Designing a minibinder against a 2'-5' RNA ligase family protein

This site, on a 2'-5' RNA ligase family protein from Fluviicola, mixes aromatic rings, aliphatic side chains, histidines and charged groups across strands, loops and helices. A binder must cover its greasy patches while finding partners for the polar groups it buries. All structures and outcomes here are predictions from modelling, and none has been checked by experiment.

Target sequence: MEKQPENKTCYYLLLNPDAESMQFLVDRKAAAARAGIPEKYTQTSKPHITLVSWEDKPEADEWMVNGITTVLQSHELLNVHLGKASLVGPQWGKHLVIEANASEPLAKLIADLKTEVPKGRKGKWHLTLAYKVPGDKIPQTLVVDHFDVNRELVFDQFTLLKYTSDRKYVELGQFQLKRGGE

Starting binder, 72 residues: GVSPKEAMQIDIDSQHQIFQTNKILEGEATEEKVRKMLSEYTKDEQEFILSLVEYHFPEEKELIELFKKVVG

Modelled complex:
């Protein structure tokens, strides 16, 4: 008998844009719709970056929440560079994604969180504007490079999720970053 | 289309799949490890995972070839 013995958990920290950056991303989703990606594929979840993860902690979820709260007391709003747009996925379902790259302040925050960030992420993340778009629903005239962002956006909040190996998740909390300067 | 709840599930599953791939890279990437990971997923999901690996690890050519071999 070789069944996996127990449910493994991971924790994921989602980085959320501030109001102005959210509006910019919402406008990008609208631009994708005007370019001909059917609106039902872009009017989905709010844009975010899934930033870091932790594997099984022997301690309780409360330890995670308290630890994150404590670290965030010394960190400010984050600028994240959003870059090139790409279509990712097989012909039957493509995602429109924007590359996101770590900055020095974000790297410092990740280090202070003492996360078990898997090797290989190396500061490359993404944000998704459209989900599971059938390839035959993408206009031949669509130019993906027109969706390149190539600028900094501001992120001011984290959402902590707990994910289990049975593919269920729950939100454990939201955490506001301090405004920097005045 | 995809509902907001389905989109969030896809995002979280995708991040978990990237995390699993990173775990394989922490040691020596082998076909056995890739098969074990992908055994959790349907064929359609495996095709998506290959696309994610190609996008997130474009310079890891040996890893990509292992995923291609297992996905078929």
């Amino acid at each position: 008998m070789e069944k996996q013995p127990e449910n493994k958990t991971c924790y994921y920290l989602l980085l959320n844009p501030d109001a102005e950056s959210m509006q910019f991303l919402v406008d990008r989703k609208a631009a994708a719709a005007r370019a001909g990606i059917p609106e039902k594929y872009t009017q989905t979840s709010k844009p975010h970056i899934t930033l870091v993860s932790w594997e099984d902690k022997p301690e309780a979820d409360e330890w995670m929440v308290n630890g994150i709260t404590t670290v965030l007391q010394s960190h400010e709003l984050l600028n994240v560079h959003l870059g090139k747009a790409s279509l990712v996925g097989p012909q039957w379902g493509k995602h429109l994604v924007i590359e996101a790259n770590a900055s020095e302040p974000l790297a410092k925050l990740i280090a202070d969180l003492k996360t078990e960030v898997p090797k290989g992420r190396k500061g490359k993340w993404h944000l998704t504007l459209a989900y599971k778009v059938p390839g035959d629903k993408i206009p031949q005239t669509l130019v993906v490079d027109h969706f390149d962002v190539n600028r900094e956006l501001v992120f001011d909040q984290f959402t902590l999720l707990k994910y289990t190996s049975d593919r269920k998740y729950v939100e454990l909390g939201q955490f506001q970053l301090k405004r920097g300067g005045e | 289309g995809v509902s907001p709840k389905e989109a969030m599930q896809i995002d979280i599953d995708s991040q978990h799949q990237i995390f699993q791939t990173n775990k394989i890279l922490e040691g020596e990437a082998t076909e056995e490890k890739v098969r074990k990971m992908l055994s959790e997923y349907t064929k359609d999901e495996q095709e998506f995972i290959l696309s994610l690996v190609e996008y997130h690890f474009p310079e890891e050519k040996e890893l990509i070839e292992l995923f291609k071999k297992v996905v078929g």

The binder faces the target mainly with its first and third helices. Each variant makes one replacement in the parent sequence, meaning the best design so far, and is compared with that parent. The replaced residue always belongs to the binder.

1. Problem: Does predicted binding get better or worse with the Glu47 to Lys variant? Solution: Worse, most likely, so the parent stays. Glu47, in the third helix, rests against target Pro90 and hydrogen-bonds to target Trp92. Lysine finds no lasting partner. A carboxylate can accept a hydrogen bond from the tryptophan ring NH, whereas an ammonium group cannot, which probably accounts for the loss.

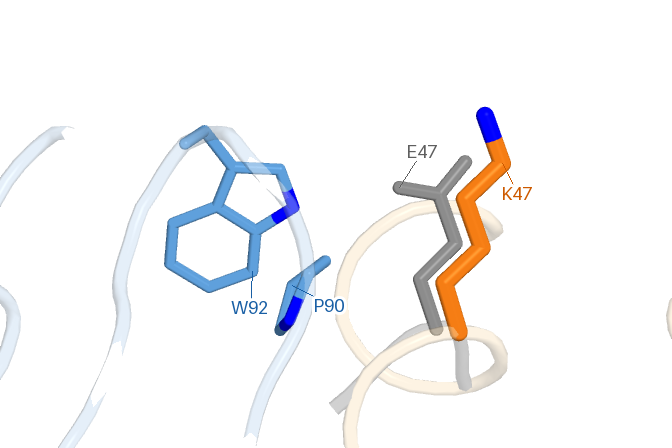
Glu47 to Lys beside target Pro90 and Trp92, with the old side chain gray, the new one orange and target residues blue. These views use one predicted model apiece and draw its polar contacts as dashes; the text goes by what most predictions agree on, which may be fewer bonds.

2. Problem: Is the Ser14 to Gln variant expected to hold onto the target as well as before? Solution: Yes, and even better, so it becomes the parent sequence. Ser14, in the first helix, has no consistent contact, while glutamine hydrogen-bonds to target His95 and His126. Its longer reach and its amide, both donor and acceptor, appear to suit these histidines. Binder Glu59 also gains a salt bridge to target Arg121.

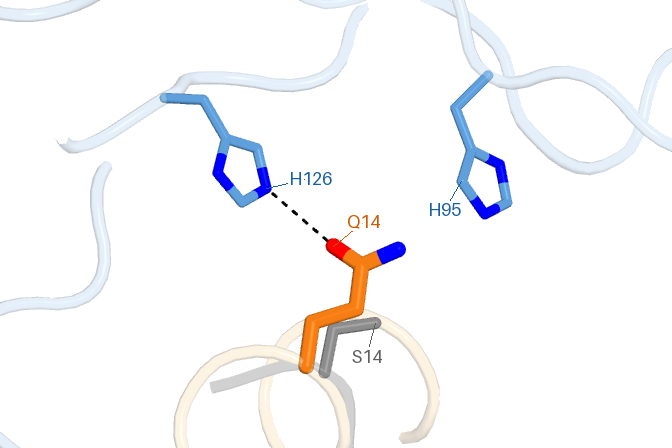
Ser14 to Gln, with target His95 and His126.

3. Problem: Is the Val2 to Trp variant a stronger or weaker binder than its parent in the model? Solution: Much weaker, and it is dropped. Val2, in the N-terminal loop, nestles against target Thr44, Tyr131 and Lys132. Tryptophan keeps Lys132 but trades the others for target Lys40. The bond from binder Gln14 to target His126 and the salt bridge from binder Glu45 to target Arg167 also disappear, suggesting that the bulky ring disturbs the wider fit.

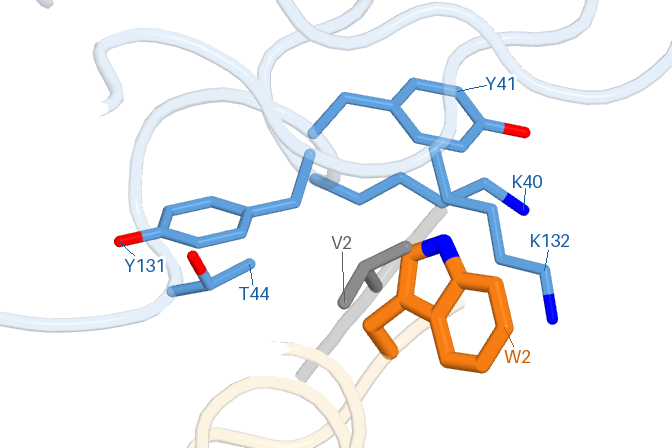
Val2 to Trp, with target Lys40, Tyr41, Thr44, Tyr131 and Lys132.

4. Problem: Does computed binding improve or decline with His16 to Arg? Solution: It most likely improves, and Arg16 is carried forward. His16, in the first helix, hydrogen-bonds to target Tyr12 and lies against Tyr163. Arginine only grazes target Tyr12 and Glu55. Elsewhere, binder Met8, Ile12 and Ile18 gain packing, while Gln9 and Asp11 lose some. Attraction to the acidic Glu55 is possible, but the contacts give no clear explanation.

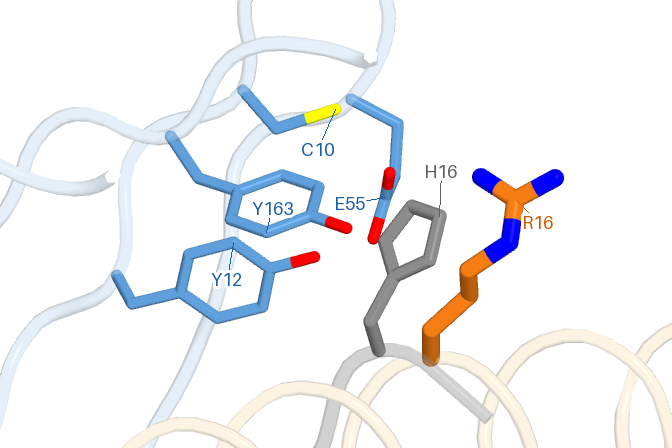
His16 to Arg, with target Cys10, Tyr12, Glu55 and Tyr163.

5. Problem: Does the modelled Ser51 to Arg variant grip the target as well as before? Solution: Yes, about as well, so the parent is kept. Ser51, in the third helix, touches target Val88 and Gly89, and arginine shifts to Gly89 and Pro90. These residues offer no charged partner, so the longer side chain seems merely to exchange one modest contact for another.

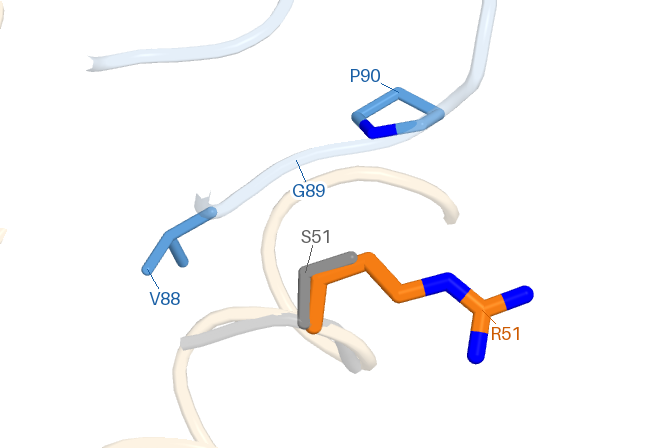
Ser51 to Arg, with target Val88, Gly89 and Pro90.

6. Problem: Is the Ala7 to Met variant predicted to be stronger or weaker than the parent? Solution: Weaker, so alanine stays. Ala7, in the first helix, sits against target Tyr131. Methionine keeps that contact and reaches target Thr42 and Gln43, but binder Val2 and Pro4 both lose target Thr44. The added bulk may push the binder's N-terminal end away from this loop.

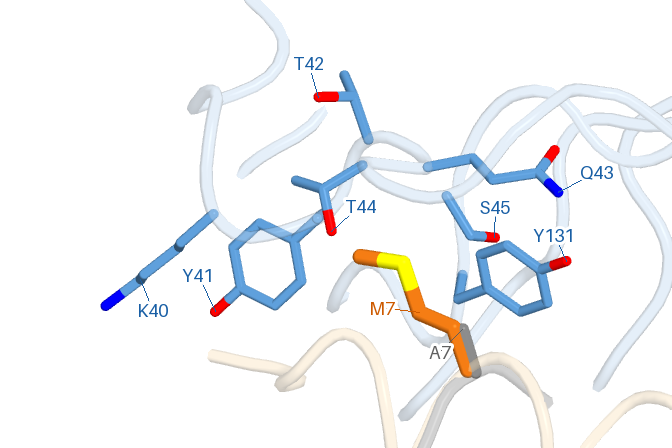
Ala7 to Met, with target Lys40 through Ser45 and Tyr131.

7. Problem: Does binding get better or worse in the prediction for Ile10 to His? Solution: Far worse, most likely, and the variant is set aside. Ile10, in the first helix, fits against target His95, Tyr131 and Lys132. Histidine retains only Lys132, to which it adds a hydrogen bond, and binder Phe48 loses target Gly93 and Lys132. The polar bond apparently cannot make up for lost nonpolar packing against the rings.

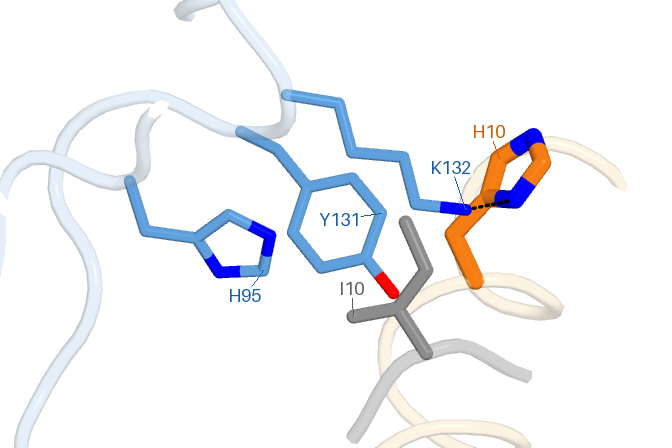
Ile10 to His, with target His95, Tyr131 and Lys132.

8. Problem: Should the Met8 to Asp variant be expected to hold on as well as its parent? Solution: No, it holds on less well and is not kept. Met8, in the first helix, spans target Leu14, His48, Leu161 and Tyr169. Aspartate contacts only Tyr169, though it hydrogen-bonds there. A short, charged side chain is probably a poor cover for this largely hydrophobic patch.

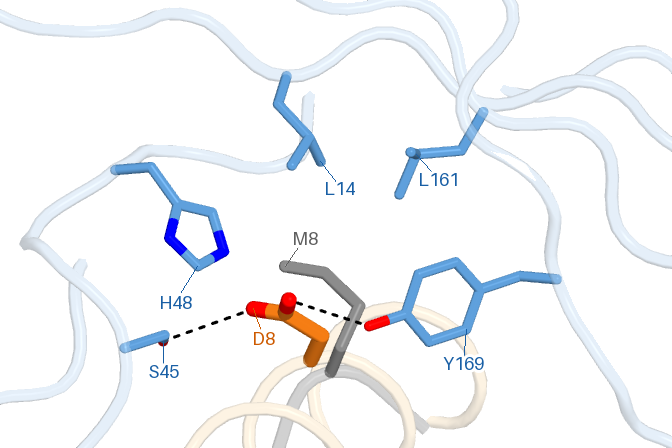
Met8 to Asp, with target Leu14, Ser45, His48, Leu161 and Tyr169.

9. Problem: Is the Met8 to Tyr variant a stronger or weaker predicted binder than the parent? Solution: Weaker, so methionine remains. Tyrosine keeps all of methionine's partners and adds target Ser45, so the contacts alone do not explain the result. Perhaps a rigid ring fits the patch less comfortably than a flexible chain.

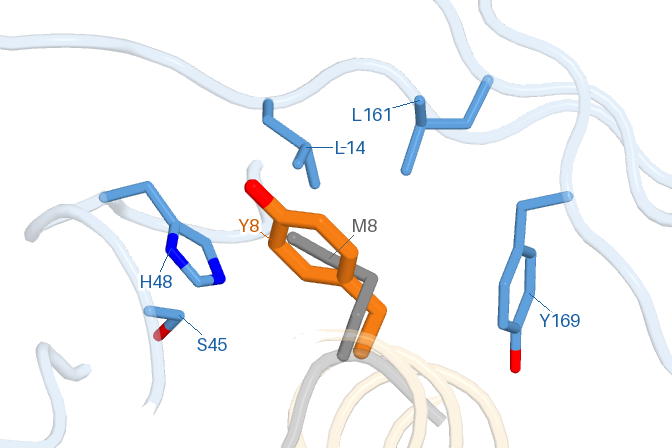
Met8 to Tyr, with target Leu14, Ser45, His48, Leu161 and Tyr169.

10. Problem: Does modelled binding rise or fall with Asp11 to Ser? Solution: It most likely falls sharply, and the parent stands. Asp11, in the first helix, hydrogen-bonds to target His48 and Tyr131 and leans on the tyrosine. Serine keeps only the bond to Tyr131. Being shorter and uncharged, it seems unable to bridge the histidine and tyrosine as the carboxylate does.

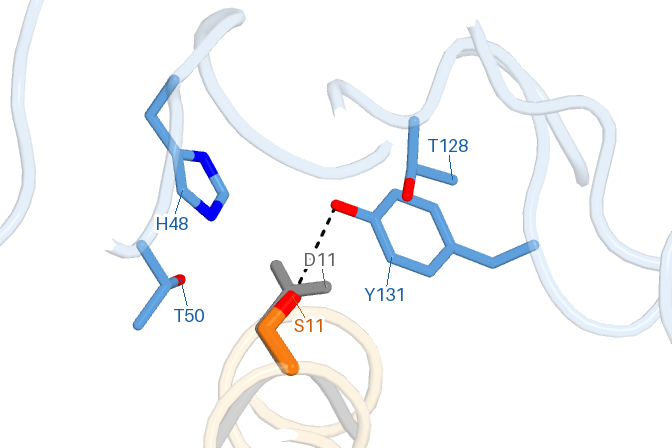
Asp11 to Ser, with target His48, Thr50, Thr128 and Tyr131.

11. Problem: Is the Phe48 to Met variant predicted to hold the target as firmly as before? Solution: Yes, and more firmly, making it the new parent sequence. Phe48, in the third helix, contacts target Gly89, Pro90, Trp92, Gly93, His95 and Lys132. Methionine keeps these except Gly89 and Lys132. The lost contacts do not explain a gain, though a flexible side chain may settle more easily against this glycine-rich loop.

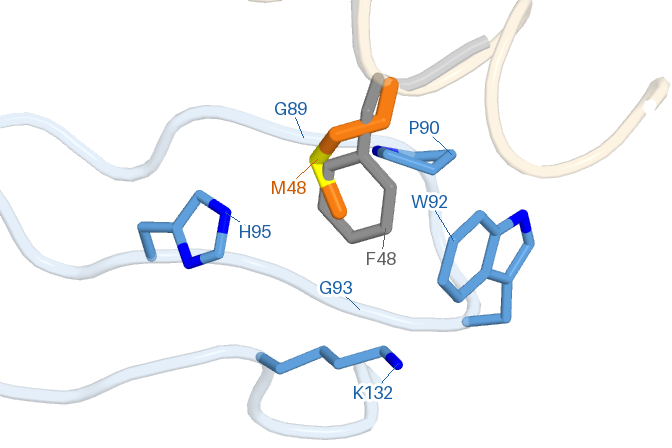
Phe48 to Met, with target Gly89, Pro90, Trp92, Gly93, His95 and Lys132.

12. Problem: Is the Asp11 to Phe variant computed to bind more strongly or more weakly than the parent? Solution: Much more weakly, so it is discarded. Phenylalanine lies against target His48 and Tyr131 but cannot hydrogen-bond to them, and binder Met8 loses its contact with that histidine. Together with the serine result, this suggests that the position depends on bonding to both residues, for which packing is no substitute.

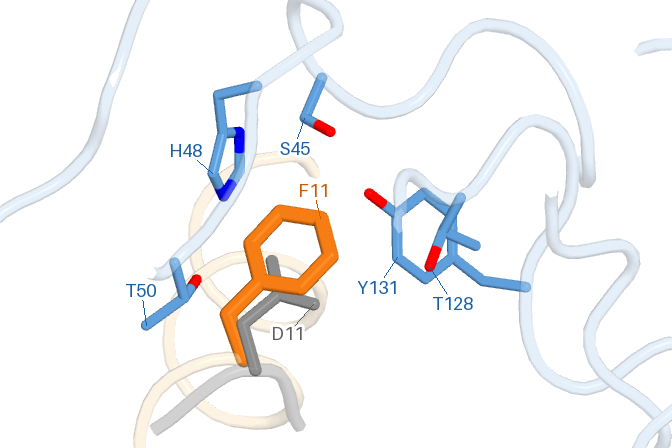
Asp11 to Phe, with target Ser45, His48, Thr50, Thr128 and Tyr131.

13. Problem: Does predicted binding get better or worse with Ala7 to Lys? Solution: Far worse, most likely, and alanine is retained. In the current parent, Ala7 touches target Thr44 and Tyr131; lysine keeps only Thr44. Binder Val2 loses both of those residues and its backbone hydrogen bond to target Lys40. As with methionine, a long side chain appears to unseat the N-terminal end, and the charge may add to the cost.

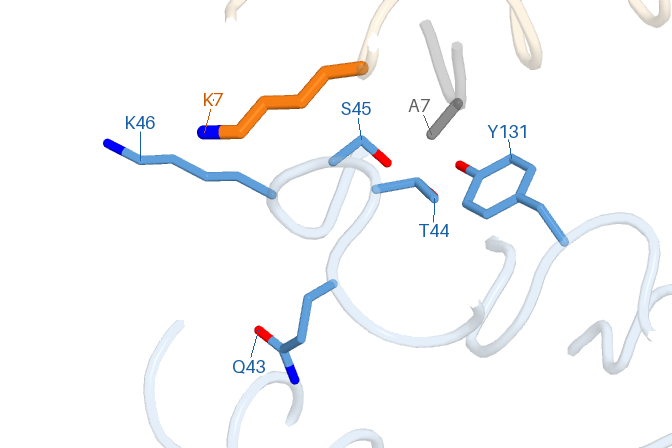
Ala7 to Lys, with target Gln43, Thr44, Ser45, Lys46 and Tyr131.

14. Problem: In the model, does the Glu6 to Ile variant hold on as well as before? Solution: No, it holds on less well, so the parent is unchanged. Glu6, early in the first helix, forms a salt bridge with target Lys132. Isoleucine has no persistent contact, and binder Met8 loses target His48. Removing the charge pair is the likeliest cause.

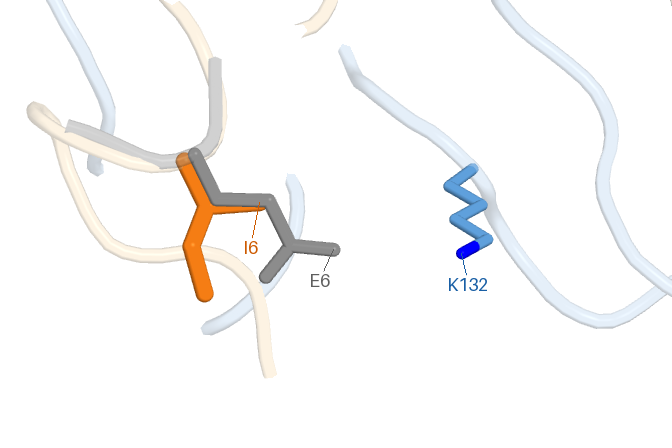
Glu6 to Ile, with target Lys132.

15. Problem: Is the Met8 to Lys variant expected to be stronger or weaker than the parent? Solution: Weaker, and it is not adopted. Lysine still reaches target Leu161 and Tyr169 but gives up Leu14 and His48. It is long and flexible like methionine, so its charged tip is the probable mismatch. Taken with aspartate and tyrosine, this points to a need for both nonpolar character and an adaptable shape.

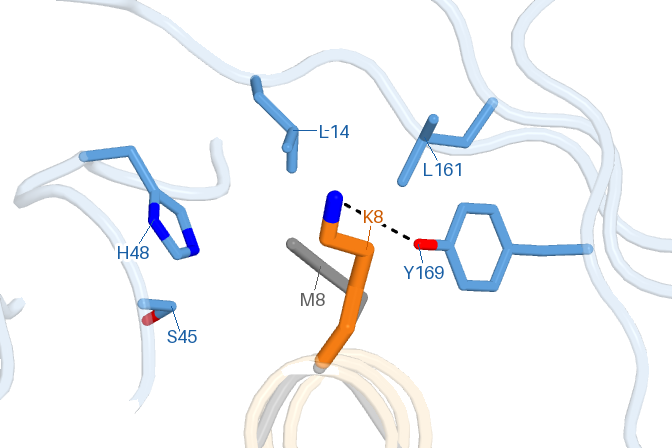
Met8 to Lys, with target Leu14, Ser45, His48, Leu161 and Tyr169.

16. Problem: Does computed binding get better or worse with Ile10 to Ala? Solution: Much worse, most likely, so isoleucine stays. Alanine loses target His95 and only brushes Tyr131 and Lys132. Binder Val2, Met8 and Phe19 also lose contacts. Alanine seems too small and histidine too polar or ill-shaped, implying that this spot needs nonpolar bulk.

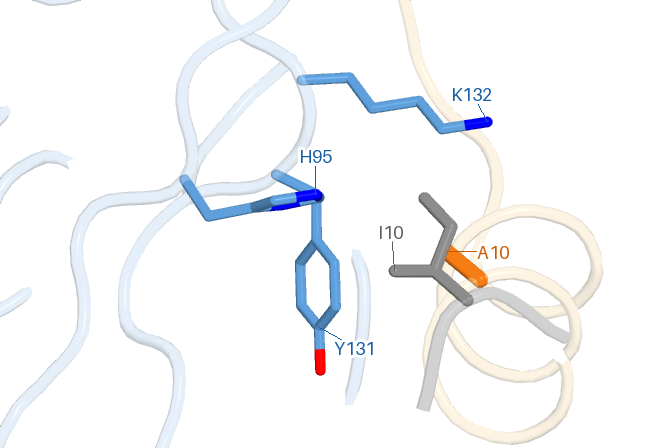
Ile10 to Ala, with target His95, Tyr131 and Lys132.

17. Problem: Is the Ser39 to Asp variant predicted to hold the target as well as before? Solution: Yes, about equally well, and the parent is retained. Position 39 lies in the second helix, and neither side chain makes a sustained contact with the target, which fits the neutral result. A salt bridge appears between binder Glu60 and target Lys119, without evident benefit.

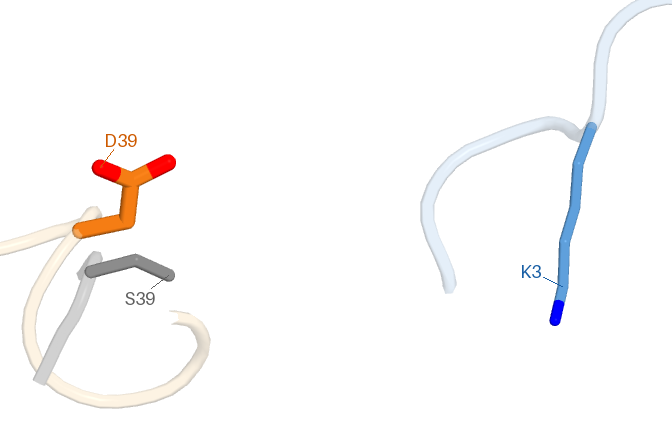
Ser39 to Asp, with target Lys3.

The best design carries Ser14 to Gln, His16 to Arg and Phe48 to Met. It is predicted to bind far better than the starting design, and its interface is modelled with confidence.

Final binder: GVSPKEAMQIDIDQQRQIFQTNKILEGEATEEKVRKMLSEYTKDEQEMILSLVEYHFPEEKELIELFKKVVG

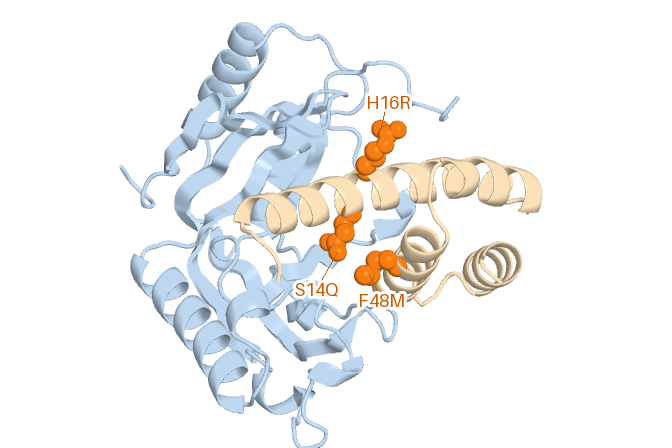
The whole final complex, with the target pale blue, the binder pale orange and side chains that differ from the start as orange spheres.

The predictions favor a closely fitted first helix. Binder Asp11 supplies a carboxylate for target His48 and Tyr131, and Ile10 supplies nonpolar bulk against target His95, Tyr131 and Lys132. Binder Ala7 and Val2 do best kept small near target Thr44, while flexible, uncharged Met8 covers target Leu14, Leu161 and Tyr169. An acid at binder position 6 pairs with target Lys132, and glutamine at 14 reaches target His126. Arginine is preferred to histidine at 16, for uncertain reasons.

In the third helix, the predictions favor a hydrogen-bond acceptor at binder position 47 for target Trp92, and methionine over phenylalanine at 48. Positions 39 and 51 tolerate the replacements tried. They argue against extra bulk at binder positions 2 and 7, charge or a rigid ring at 8, a small or polar residue at 10, and removal of the acids at 6, 11 and 47.